# Reviewing a minibinder for a Peregrinibacteria tetratricopeptide repeat protein

The binder covered a mostly helical surface near the N-terminus of a tetratricopeptide repeat protein from Candidatus Peregrinibacteria, where small hydrophobic side chains lay among glutamates, arginines and a histidine. All structures and binding outcomes here were computed predictions, not measurements.

Target sequence, possibly a single domain: MMAERAPQDVSATDVEIECLQEHLRAVYGDSERGGPVLARLGDALCQAGRLQEALGRYEAAAGHLRTTNQMHEHDDVLRRISEVRELLRKRQSTPGQTIEEGAE

Starting binder, 67 residues: SMKRRADEALERLRKKFPEQWATVEKVLGSDIDSKEFREYLKKEGIPEKNILPNIILFRPVKILLAI

The binder used helix 1, the following loop and helix 4. Each variant was made from, and compared with, the current lead, initially the starting design.

## 1. F58K

Binder F58, in helix 4, rested against target H23 and A26. The lysine variant ranked about level, and the starting design remained the lead. The binder adopted a different pose, with K58 making no lasting contact, so the ring appeared dispensable.

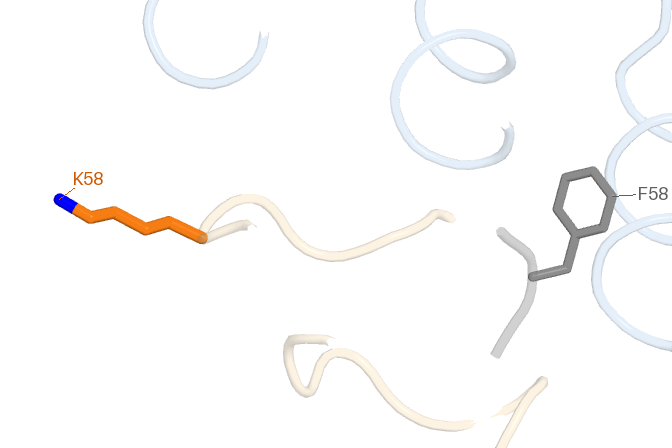
F58K, with the old binder overlaid on the new pose and no target residue near enough to draw (close-ups show old side chains gray, new ones orange and target residues blue). Throughout, dashed lines are the polar contacts of just the one model drawn; the description keeps to bonds found in a majority of the models.

## 2. I55N+L64H

In helix 4, I55 touched target P36 and V37 and hydrogen-bonded to H23 through its backbone, while L64 lay against V15 and C19. The pair ranked lower and was dropped. No reliable pose emerged. Polar replacements may have spoiled hydrophobic packing, though neither was tested alone.

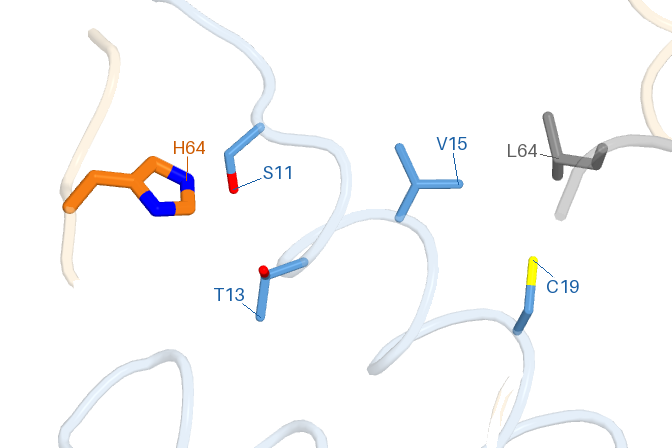
L64H overlaid on the earlier pose, with target S11, T13, V15 and C19.

## 3. I55V

This mutation trimmed one carbon from the isoleucine beside target P36, V37 and H23. It ranked far higher and became the current lead.

V55 itself had no persistent target contact, but the pose shifted. Binder M2 gained target D30, and L52 and P53 reached A12, while I56 and F58 left H23 and L57 left R33. The smaller side chain probably favored a different seating of the binder.

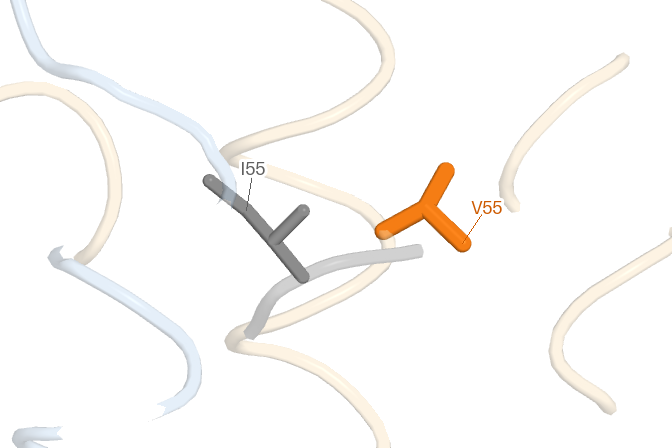
I55V, with the old binder overlaid on the new pose and no target residue near enough to draw.

## 4. F17T

The binder's loop residue F17 sat against target V10, V15 and E18. With threonine, the design ranked far lower and was discarded. Its placement became uncertain, probably because a short, polar side chain could not cover the two valines.

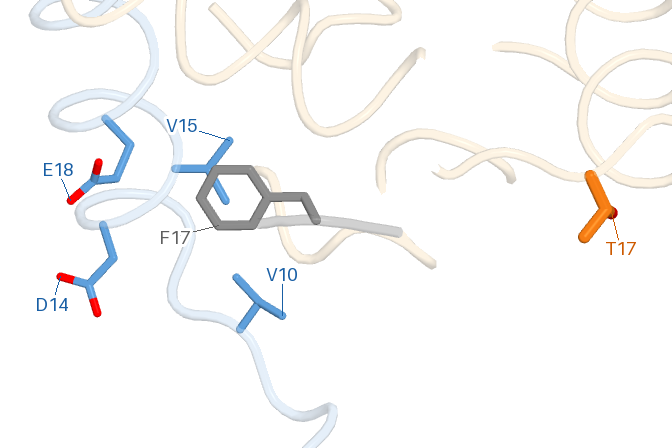
F17T overlaid on the earlier pose, with target V10, D14, V15 and E18.

## 5. R5S+E19D

Binder R5, in helix 1, touched target A26 and hydrogen-bonded to the backbone of R25, A26 and Y28. Binder E19, in helix 2, had no regular contact. This variant ranked far below the lead.

The pose moved: S5 lost hold of the target, D19 grazed P7, and binder I56 left A12. Losing arginine's hydrogen bonds was the likelier cause, though the mutations were not separated.

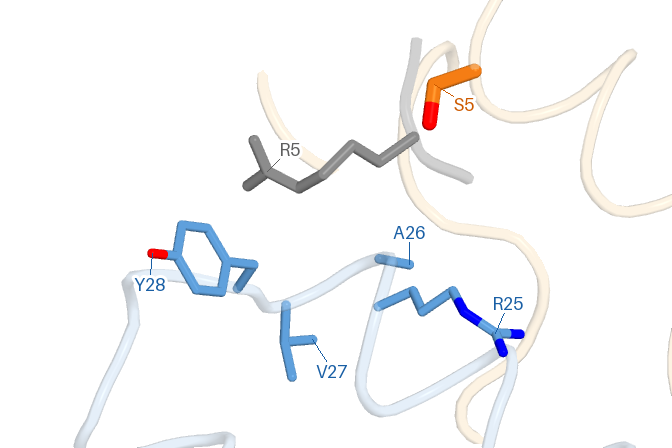
R5S with target R25, A26, V27 and Y28.

## 6. R5D+L52M

The same backbone-binding arginine was replaced alongside helix 4's L52, which touched target A12. The result ranked far lower, with no dependable pose. Aspartate cannot donate hydrogen bonds to backbone carbonyls as arginine does, but L52M may also have contributed.

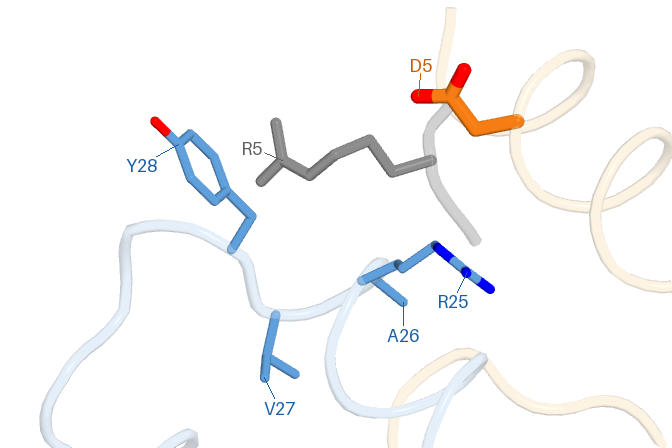
R5D with target R25, A26, V27 and Y28.

## 7. M2F

At the start of helix 1, M2 nestled against target V27, D30 and R33. Phenylalanine ranked far lower.

F2 touched A26 instead, and the pose shifted. Binder L57 and F58 met target H23 and V61 met C19, but R5 lost its bond to Y28, and L52 and P53 left A12. The rigid ring apparently could not fit where flexible methionine had.

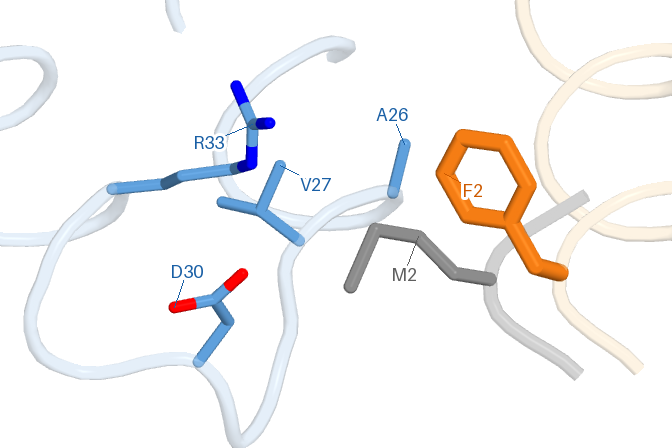
M2F with target A26, V27, D30 and R33.

## 8. M2E+P53A

This variant changed M2, beside target V27, D30 and R33, and helix 4's P53, beside A12. It ranked far beneath the lead.

E2 formed a salt bridge with R33, while A53 only brushed V10, A12 and V15. The new charge pair seemingly did not repay the packing lost across the two positions.

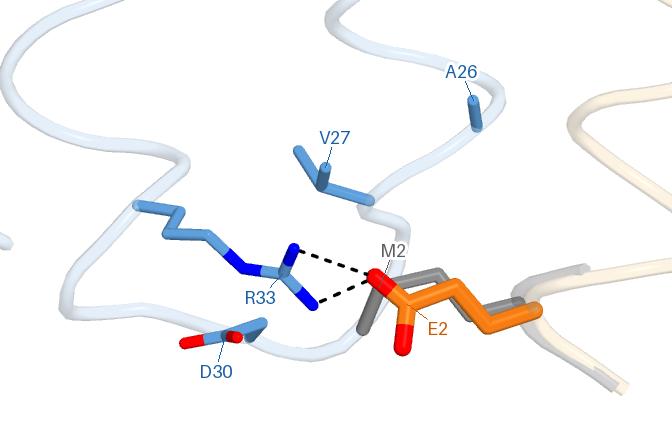
M2E with target A26, V27, D30 and R33.

## 9. A6P+A9G

In helix 1, A6 grazed target A26 and A9 lay against E22. Changing both gave a design that ranked far lower and had no credible pose. Proline and glycine each tend to destabilize helices, so either could have disturbed this binding face.

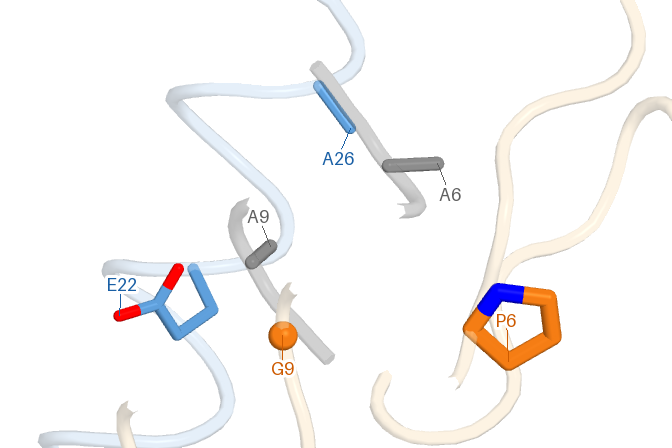
A6P+A9G with target E22 and A26.

## 10. R5E+I67R

R5 bonded to the target backbone at R25, A26 and Y28, while the binder's terminal I67 lightly touched A26, V27 and R33. The combination ranked far lower, and no pose was well defined. All three variants lacking R5 had fallen sharply, suggesting that its hydrogen bonds mattered, although each carried a second mutation.

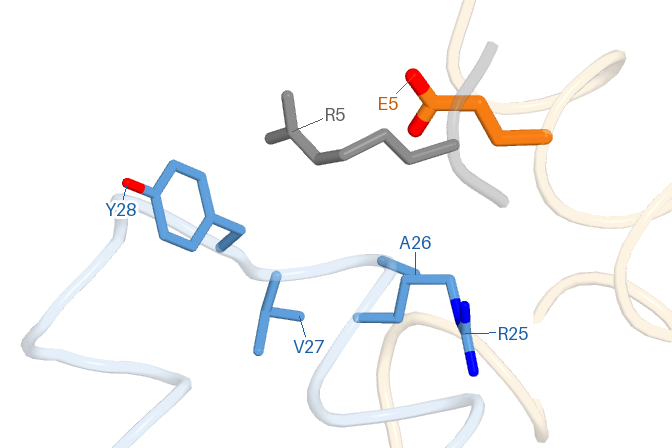
R5E with target R25, A26, V27 and Y28.

## 11. F17Y+P60M

F17 covered target V10, V15 and E18, and P60, in helix 4, touched C19. This pair ranked higher and took over as the current lead, retaining I55V.

Y17 kept the ring's contacts, while M60 spanned C19 and H23. Binder P53 also gained V10, and K16 lost a salt bridge to E22. Methionine's longer reach was a plausible benefit, but neither mutation was isolated.

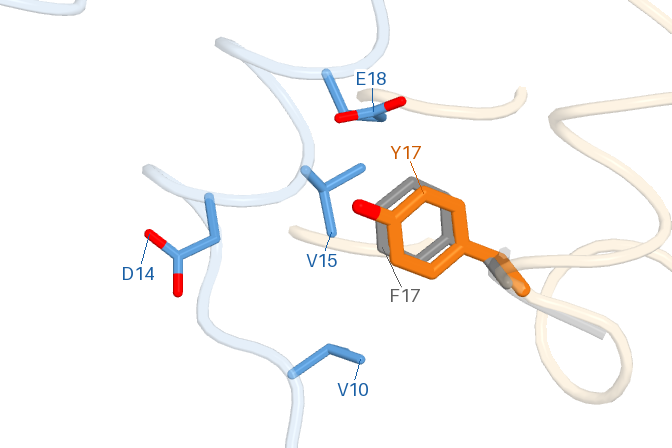
F17Y with target V10, D14, V15 and E18.

## 12. Y17F+I56K

Y17, against target V10, V15 and E18, reverted to phenylalanine. I56, in helix 4 against A12, V15 and E16, became lysine. The ranking was essentially unchanged, so the lead stayed.

F17 held the same contacts. K56 gave up A12, kept V15 and E16, and added a salt bridge to E16, while M60 gained L20. Charge pairing may have offset lost packing, and tyrosine's hydroxyl did not appear essential.

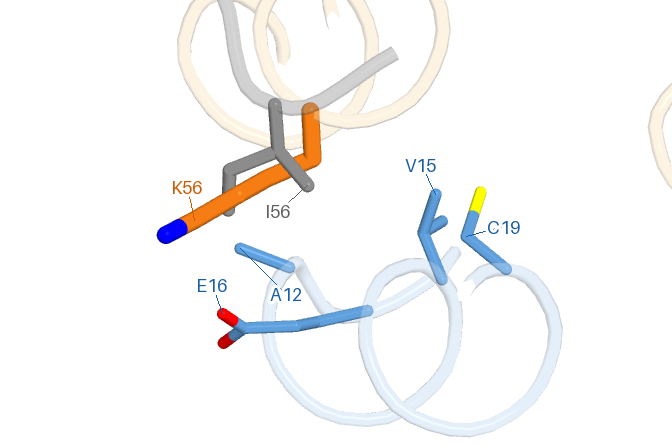
I56K with target A12, V15, E16 and C19.

## 13. A9E

Binder A9 faced target E22 from helix 1. Glutamate there ranked far lower. The binder had no trustworthy placement, probably because a larger, negative side chain crowded and repelled E22.

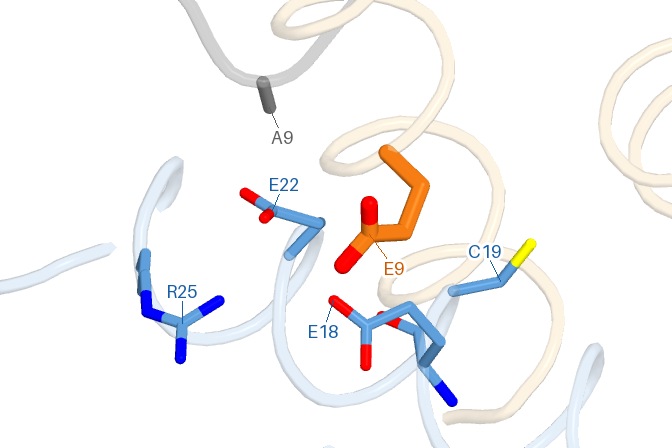
A9E overlaid on the earlier pose, with target E18, C19, E22 and R25.

## 14. I56E+L64F

Along helix 4, I56 contacted target A12, V15 and E16, while L64 now only skimmed H23 and A26. Together the mutations ranked far lower.

E56 retained A12 and V15 but brought negative charge close to E16. F64 pressed against E22 and H23, while binder L52 left A12 and I63 left H23. Repulsion would fit the contrast with lysine at 56, but the bulky ring could share responsibility.

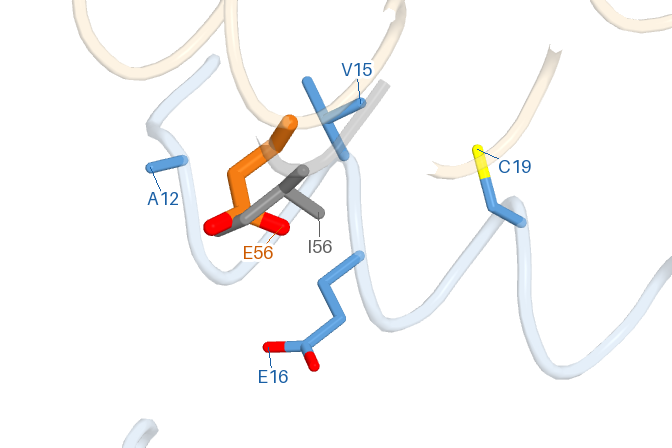
I56E with target A12, V15, E16 and C19.

## 15. K16R

K16, in helix 1, lay against target E18 and formed a salt bridge with it. Arginine ranked much the same and was not adopted. It preserved both interactions, suggesting that either long, positive side chain served.

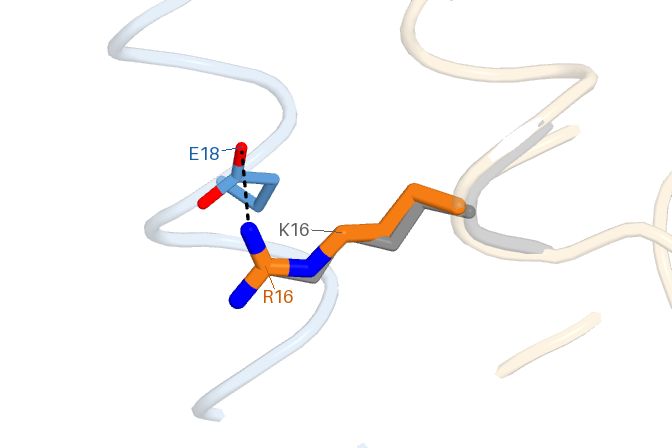
K16R with target E18.

## 16. Y17E

The loop tyrosine covered target V10, V15 and E18. Its replacement ranked far below the lead and yielded no convincing pose. Glutamate probably both uncovered the valines and repelled E18.

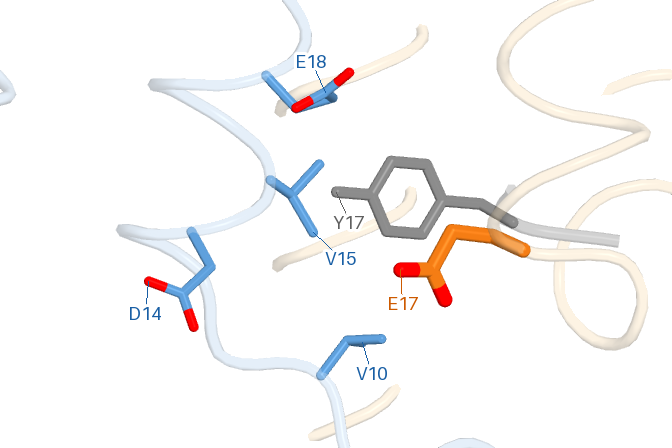
Y17E overlaid on the earlier pose, with target V10, D14, V15 and E18.

## The final design and the target's preferences

The best design was variant 11, carrying F17Y+I55V+P60M. It ranked far higher than the start, with a confidently predicted interface.

Final binder: SMKRRADEALERLRKKYPEQWATVEKVLGSDIDSKEFREYLKKEGIPEKNILPNVILFRMVKILLAI

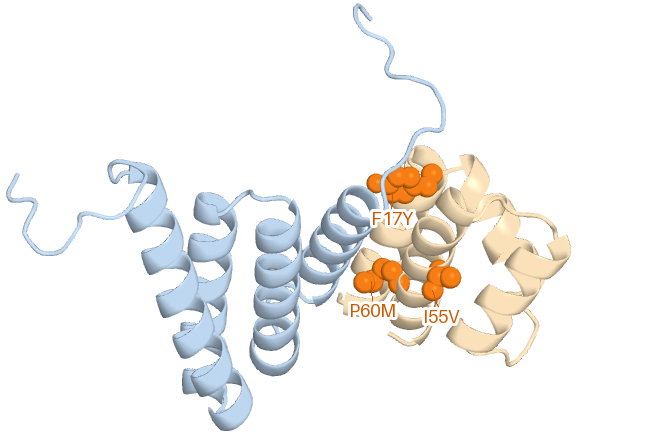
The final complex, with the target pale blue, the binder pale orange and side chains differing from the start as orange spheres.

The predictions favored an aromatic ring at binder position 17 over target V10 and V15, flexible methionine at 2 against V27, D30 and R33, and apparently arginine at 5 to bond with the backbone of R25, A26 and Y28. Along the acidic stretch, they favored small alanine at 9 facing E22, and lysine or arginine at 16 facing E18. Binder R12 and L13 also contacted E22 but were never varied.

In helix 4, the favored pose came with valine at 55, away from the target. It placed L52 and P53 on target A12, I56 across A12, V15 and E16, M60 on C19 and H23, and I63 on H23. Lysine at 56 appeared tolerable.

The predictions argued against threonine or glutamate at 17, glutamate at 9 and phenylalanine at 2. Paired mutations also cautioned, less conclusively, against replacing R5, putting acids at 2 or 56, and introducing helix breakers into helix 1.